Client: The target is TusB, a sulfurtransferase complex subunit from Methylomonas.

Target sequence: MLHLLSQLPLQAEVFARMAPGDDIVLLDATVCGALRGHQDNRLLQQVMARACQVYAMRDMVEAYGLQAGRLLPGVEPIDYAGLVELTVKHPAIHSWC

Starting minibinder: GRSEVEEIERRLRNVAEISSGNRKIQEKFLLAAFERLLKGDYSSPALRIILSYIEKIAPSADPSIRREFMELYEKFKKKLS

Predicted structure:
Amino acid sequence: MLHLLSQLPLQAEVFARMAPGDDIVLLDATVCGALRGHQDNRLLQQVMARACQVYAMRDMVEAYGLQAGRLLPGVEPIDYAGLVELTVKHPAIHSWC
Amino acid sequence: GRSEVEEIERRLRNVAEISSGNRKIQEKFLLAAFERLLKGDYSSPALRIILSYIEKIAPSADPSIRREFMELYEKFKKKLS
């Protein structure tokens, strides 16, 4: 499944519903949860340890100044072409707002 | 064919999931989705569906994004001839 997150703080009960092989995309200001040291890093690290991949929209990463090593290791920036490919990969998409 | 049309509609319908509460994200996603679709070969019914979606969304799009939608529209329209 593809999961789209658009609000902080990240909710532990949302992450509990994610399964191995799922992909997660941080939209808008949610990318700030991937700033190294942010309180929500723990949830992101836990889901990646369960074989999920976390992505952050590159335009927002740049807008919040999170590039150049400030982004939590394992979180990958993507552009809108990458987001389109994730929507092709997954038959089920859910937006958590 | 019908499976072609269903796939195009599925990709374009996904915009509702992407754009929940953020229209600029929707527009940027749709531009990327149409650019990906532009690389394929389509039947006339499939092309008309793509053109219909662009006609629906372009008038209300942000002015800078609207120009890109209209450029894509003309490229898809040329494939009909």
């Amino acid at each position: 499944m593809l999961h789209l997150l658009s609000q902080l703080p990240l909710q532990a009960e949302v992450f509990a519903r994610m399964a191995p092989g799922d992909d997660i995309v941080l939209l808008d200001a949610t990318v700030c949860g991937a700033l190294r040291g942010h309180q929500d890093n723990r949830l992101l690290q836990q889901v990646m340890a369960r074989a999920c991949q976390v992505y952050a929209m590159r335009d927002m990463v740049e807008a919040y100044g999170l590039q150049a090593g400030r982004l939590l290791p394992g979180v990958e920036p993507i552009d809108y072409a990458g987001l389109v490919e994730l929507t092709v990969k997954h038959p089920a998409i859910h937006s958590w707002c | 064919g019908r499976s072609e049309v269903e796939e195009i509609e599925r990709r374009l319908r996904n915009v509702a999931e992407i754009s929940s509460g953020n229209r600029k994200i929707q527009e940027k996603f749709l531009l990327a989705a149409f650019e990906r679709l532009l690389k394929g070969d389509y039947s006339s019914p499939a092309l008309r569906i793509i053109l219909s979606y662009i006609e629906k969304i372009a008038p209300s799009a942000d002015p800078s994004i609207r120009r890109e939608f209209m450029e894509l529209y003309e490229k898809f329209k040329k494939k009909l001839s």

Consultant: All the structures and binding outcomes discussed here are computed predictions, not measurements.

Client: The first trial is R36Q, in the binder's second helix. What happens?

Consultant: Predicted binding is much weaker than for the parent, meaning the best design so far, here the starting one. R36 lies against target V84 and E85 and forms a salt bridge with E85. Glutamine is shorter and neutral, and the variant cannot be placed reliably on the target. Losing the charge pair is a likely cause.

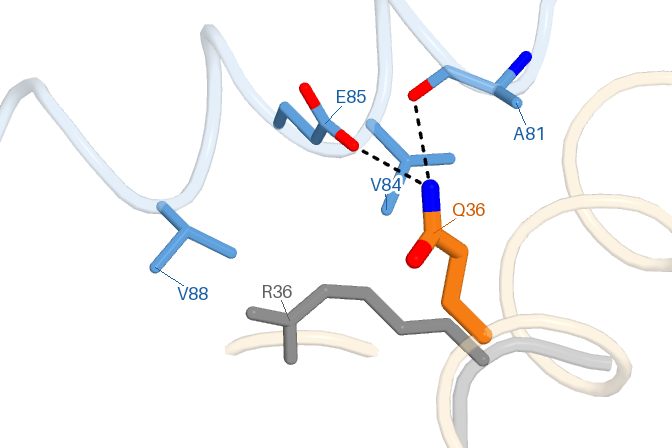
Binder change R36Q near target V84, E85 and V88, with the old side chain gray, the new one orange and target residues blue. The close-ups each come from a single predicted structure, whose polar contacts are dashed; the text counts only contacts that most of the models share.

Client: What about alanine at that position, R36A?

Consultant: Again, predicted binding is much weaker. A methyl group can neither pair with target E85 nor cover V84 as arginine's long stem does, and no dependable binding arrangement emerges.

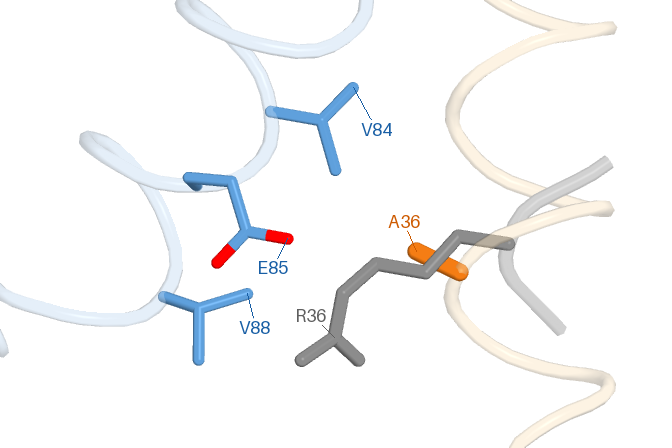
Binder change R36A beside target V84, E85 and V88.

Client: How does the combination of R10I, S20N, F29D and R36Q fare?

Consultant: It gives far weaker predicted binding. In the parent, binder R10 hydrogen-bonds to the backbone of target T87, binder S20 grazes target S95, and binder F29 rests on target L83, V84 and T87. The variant's placement is uncertain. Aspartate seems poorly suited to that largely nonpolar patch, but R36Q is very damaging alone, so the other changes cannot be judged.

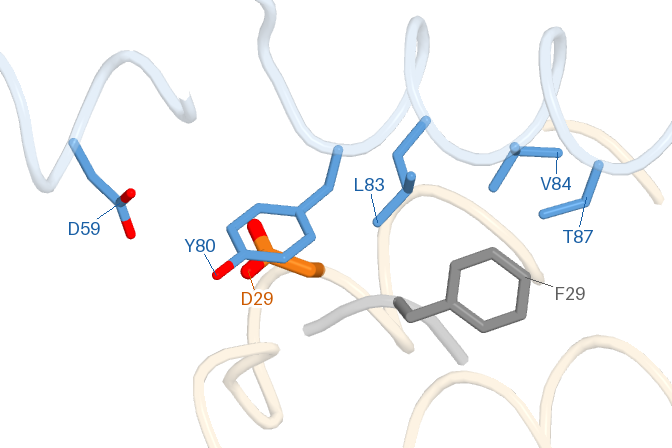
Binder change F29D near target Y80, L83, V84 and T87, with the variant overlaid on the parent's pose.

Client: And I18K, in the binder's first helix?

Consultant: Predicted binding weakens sharply. I18 makes hydrophobic contact with target L4 and L83, while the lysine variant has no well-defined position. Burying a charge among leucines would cost it favorable contact with water, which may explain the loss.

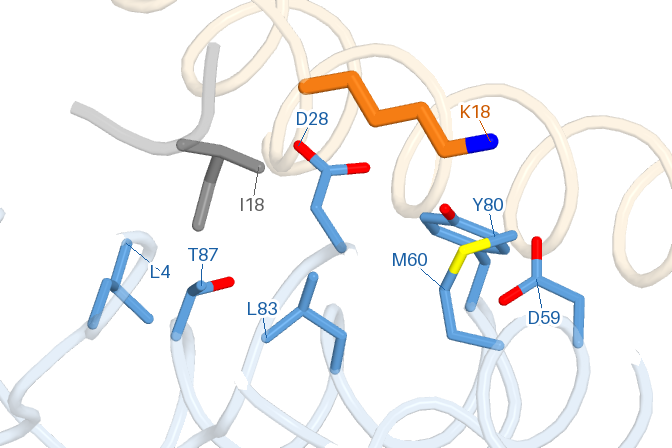
Binder change I18K near target L4, Y80 and L83, overlaid on the parent's pose.

Client: What does the opposite charge, I18E, do?

Consultant: It also makes predicted binding much weaker. The fit against target L4 and L83 gives way to an unreliable complex. Since both charges fare badly, this site probably needs a nonpolar side chain.

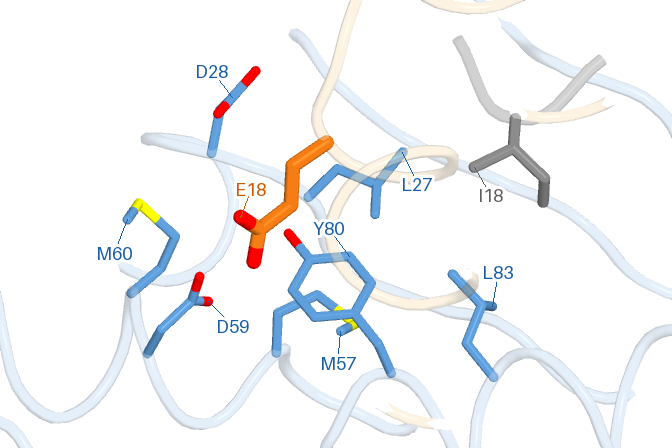
Binder change I18E near target L27, Y80 and L83, overlaid on the parent's pose.

Client: How about A32L, in the binder's second helix?

Consultant: The result is much weaker predicted binding. A32 sits against target Y80, and with leucine the binder finds no convincing placement. Alanine likely lets the helix approach the tyrosine ring closely, leaving little room for extra bulk.

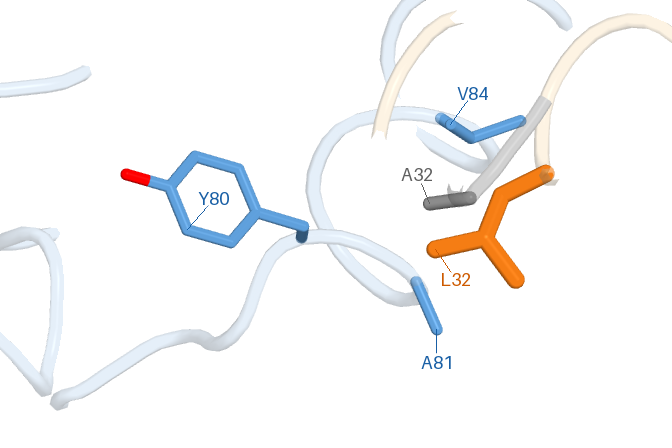
Binder change A32L beside target Y80, A81 and V84.

Client: Back at binder position 36, what comes of R36S?

Consultant: Predicted binding is weaker. Serine only brushes target V84, and the salt bridge to E85 is gone, which again points to the value of arginine's reach and charge. The contacts do not explain why serine costs less than alanine or glutamine.

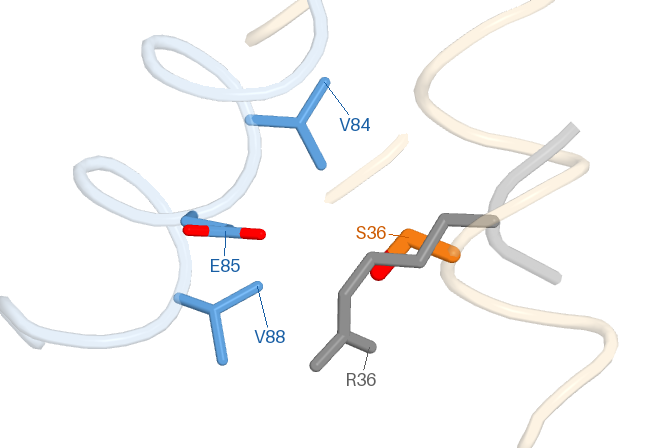
Binder change R36S with target V84, E85 and V88.

Client: What about S20E, in the loop after the binder's first helix?

Consultant: This weakens predicted binding. Serine has a marginal contact with target S95, and glutamate finds no lasting partner. So small a difference in contacts leaves the cause unclear.

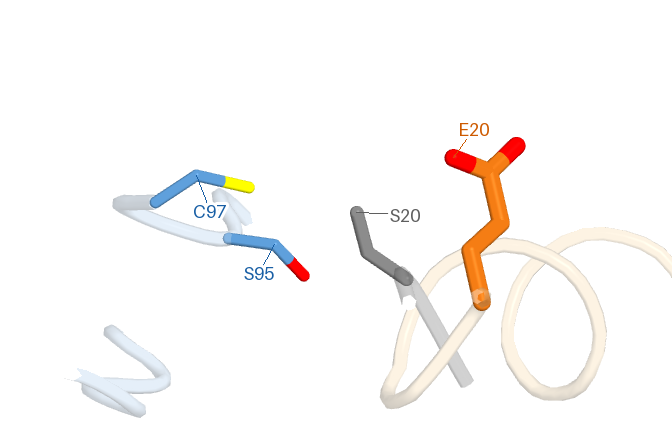
Binder change S20E near target S95 and C97.

Client: The next trial combines N22M, A32E, A33L and R36E. How does it compare?

Consultant: Its predicted binding is far weaker. In the parent, binder N22 hydrogen-bonds to target D28 and binder A33 lightly meets target V84, alongside the contacts of binder A32 and R36. The variant yields no trustworthy complex. Glutamate could repel target E85 from position 36 and crowd target Y80 from position 32, but no individual cause is isolated.

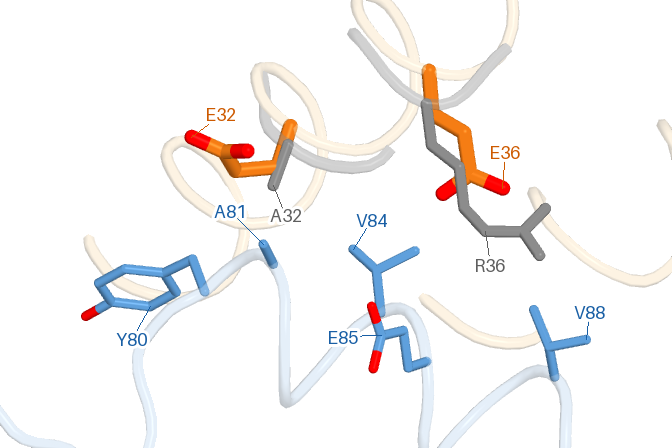
Binder changes A32E and R36E near target Y80, V84 and E85.

Client: And E17H, in the binder's first helix?

Consultant: Predicted binding is essentially unchanged, so the starting design remains the parent. E17 skims target L4, I93, H94 and S95, whereas histidine settles against I93 and makes a backbone hydrogen bond to S95. Closer contacts do not necessarily bring a net gain.

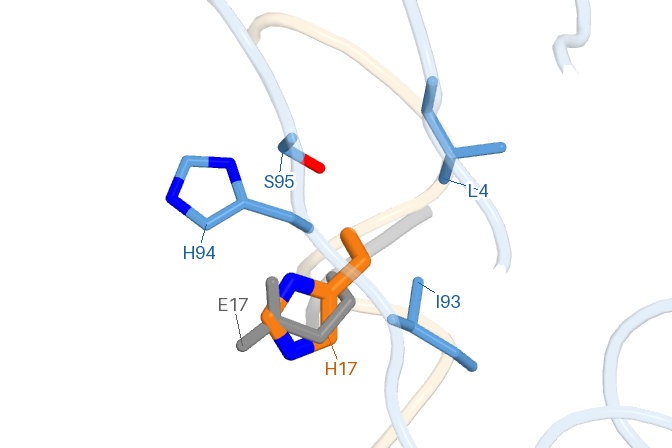
Binder change E17H beside target L4, I93, H94 and S95.

Client: What does K24E do in the binder's second helix?

Consultant: Predicted binding becomes much stronger, and this variant is the new parent. Neither lysine nor glutamate touches the target consistently, so direct contacts do not explain the gain. Reversing the charge might stabilize the start of the helix or improve longer-range electrostatics, but both ideas are conjecture.

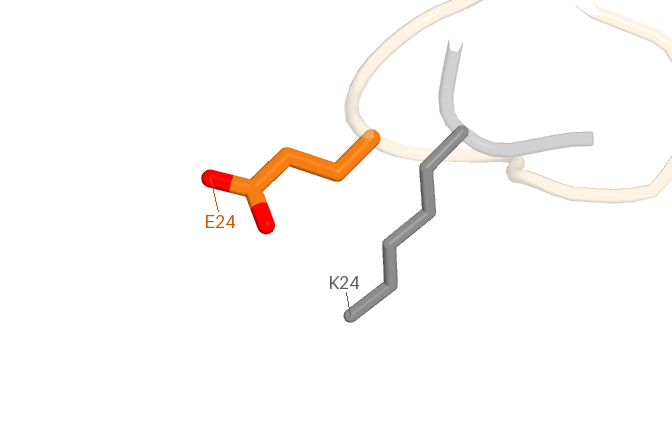
Binder change K24E, with no target residue close enough to be drawn.

Client: With K24E in place, how does N14Q fare?

Consultant: It has weaker predicted binding. N14, in the binder's first helix, nestles against target I93, while glutamine only grazes P91 and I93. Binder F29 gains contact with target T87, but binder R11 loses its packing against target V88. Both side chains end in an amide, so the extra length is the likely problem.

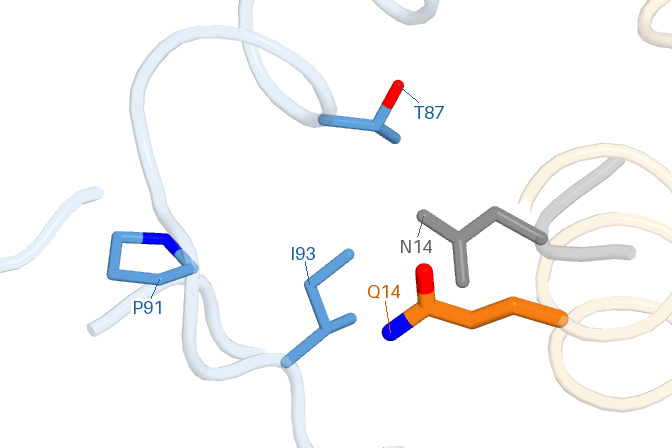
Binder change N14Q near target T87, P91 and I93.

Client: What about I25F, in the binder's second helix?

Consultant: Predicted binding is stronger, and I25F joins K24E in the parent. Isoleucine contacts target M60 and Y80. Phenylalanine keeps those and also reaches L27 and L83, while binder I18 gains contact with target I93. The larger aromatic ring appears to fill this hydrophobic patch more completely.

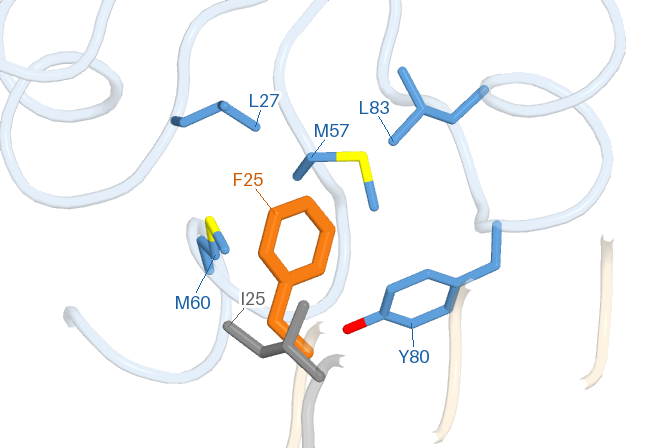
Binder change I25F among target L27, M57, M60, Y80 and L83.

Client: And R11N, in the binder's first helix?

Consultant: Much weaker predicted binding follows. Arginine by now only brushes target V88, whereas asparagine hydrogen-bonds to the backbone of target T87 and leans on I93. Binder N22 also gains a hydrogen bond to target D28. However, binder I18, F25 and F29 lose contact with target I93, M60 and Y80, respectively. In this parent, the new polar contacts may come at the expense of hydrophobic fit.

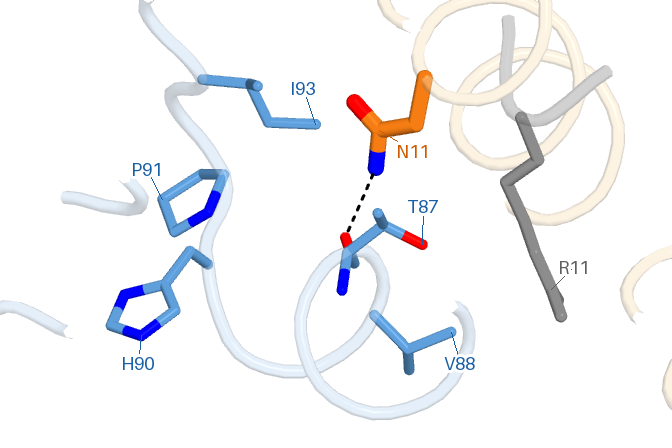
Binder change R11N near target T87, V88 and I93.

Client: What happens with I18V?

Consultant: Predicted binding is much weaker. Isoleucine spans target L4 and I93, but valine retains only L4, and binder F25 loses target M60. Together with the charged variants, this suggests that position 18 needs reach as well as nonpolar character.

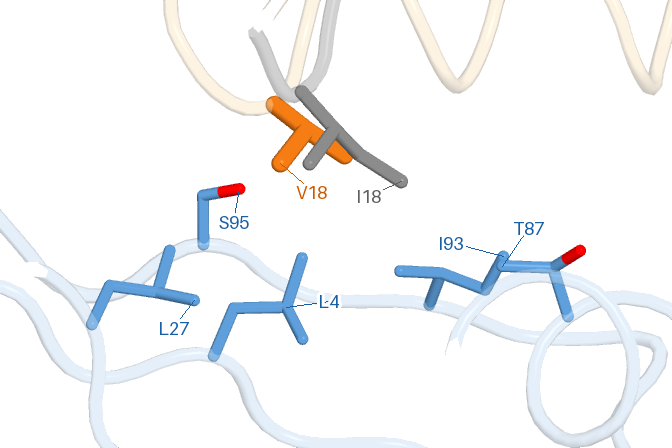
Binder change I18V beside target L4, L27 and I93.

Client: How do R11Q, K28I, A32N and R36N do together?

Consultant: They leave predicted binding far weaker, and the parent stands. Binder K28 normally lies along target Y80 and pairs with target D59, so this set removes that salt bridge as well as the one to target E85. It also alters the residues facing target V88 and Y80. The binder's position becomes uncertain, plausibly through the lost charge pairs, though the effects cannot be separated.

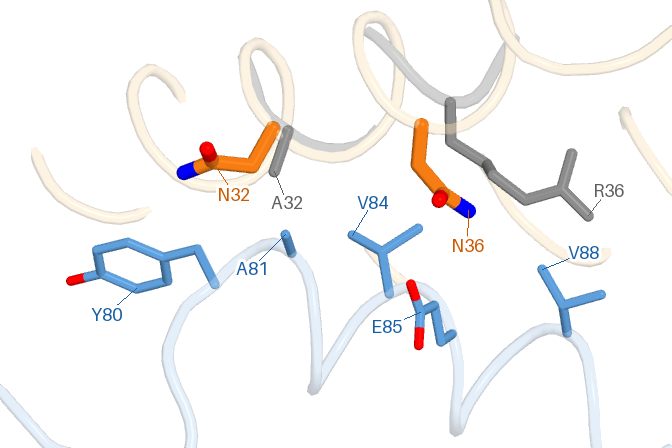
Binder changes A32N and R36N near target Y80, V84 and E85.

Client: And the combination of S3R, R11N, F29L and Y53W?

Consultant: Predicted binding is stronger, and all four changes carry forward. Binder N11 hydrogen-bonds to target T87, including its backbone, replacing arginine's faint contact with V88. Binder L29 covers target Y80, L83 and V84, as phenylalanine does in the parent. Binder positions 3 and 53 have no persistent target contact before or after. Elsewhere, binder V15, A33 and R36 gain packing against target T87, V84 and V88, respectively, while binder I18 loses target I93.

Since R11N alone is very harmful, its effect appears to depend on its companions. The smaller leucine might let the helices settle differently, but no single change can take the credit.

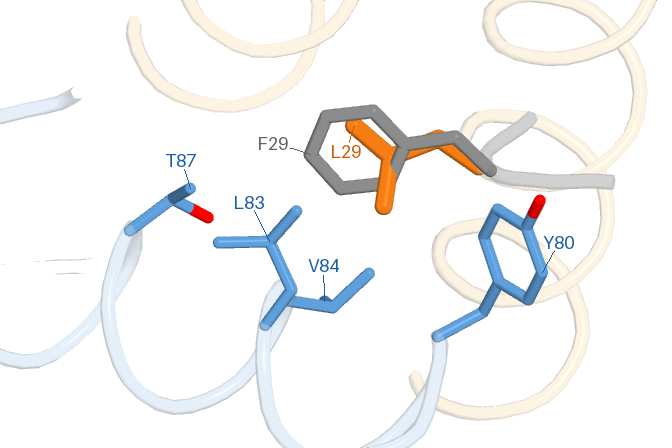
Binder change F29L beside target Y80, L83, V84 and T87.

Client: What does A33Q do in the second helix of that parent?

Consultant: It makes predicted binding weaker and is not kept. Glutamine rests against target V84 just as alanine does, but binder N11 loses some hydrogen bonding to target T87. The longer side chain may nudge the binder out of its earlier fit.

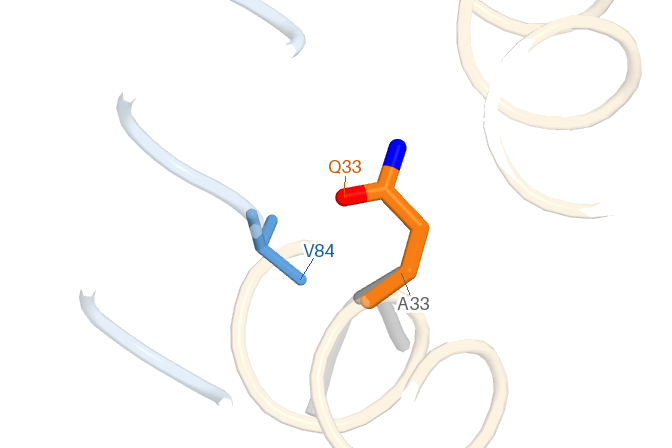
Binder change A33Q next to target V84.

Client: Which design is best overall?

Consultant: The one carrying S3R, R11N, K24E, I25F, F29L and Y53W. Its predicted binding is much stronger than the starting design's, and its interface is modelled with confidence.

Final sequence: GRREVEEIERNLRNVAEISSGNREFQEKLLLAAFERLLKGDYSSPALRIILSWIEKIAPSADPSIRREFMELYEKFKKKLS

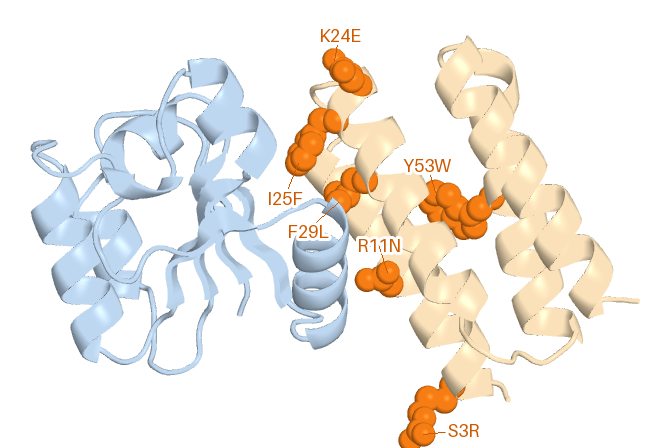
The whole final complex, with the target pale blue, the binder pale orange and side chains that differ from the start as orange spheres.

Client: So what does this target want from a binder?

Consultant: The predictions favor closely fitted hydrophobic side chains: binder I18 against target L4, an aromatic F25 across target L27, M60, Y80 and L83, and binder L29 over target Y80, L83 and V84. Beside these, they favor small alanines at binder positions 32 and 33, facing target Y80 and V84.

Among polar residues, they favor binder R36 for its salt bridge to target E85 and the compact N14 against target I93. Binder N11 hydrogen-bonds to target T87, but is supported only together with its accompanying changes. Glutamate is preferred to lysine at binder position 24, despite having no steady partner.

The predictions argue against charging or shortening binder I18, lengthening N14, putting glutamate at position 20, enlarging A32 or A33, and replacing R36.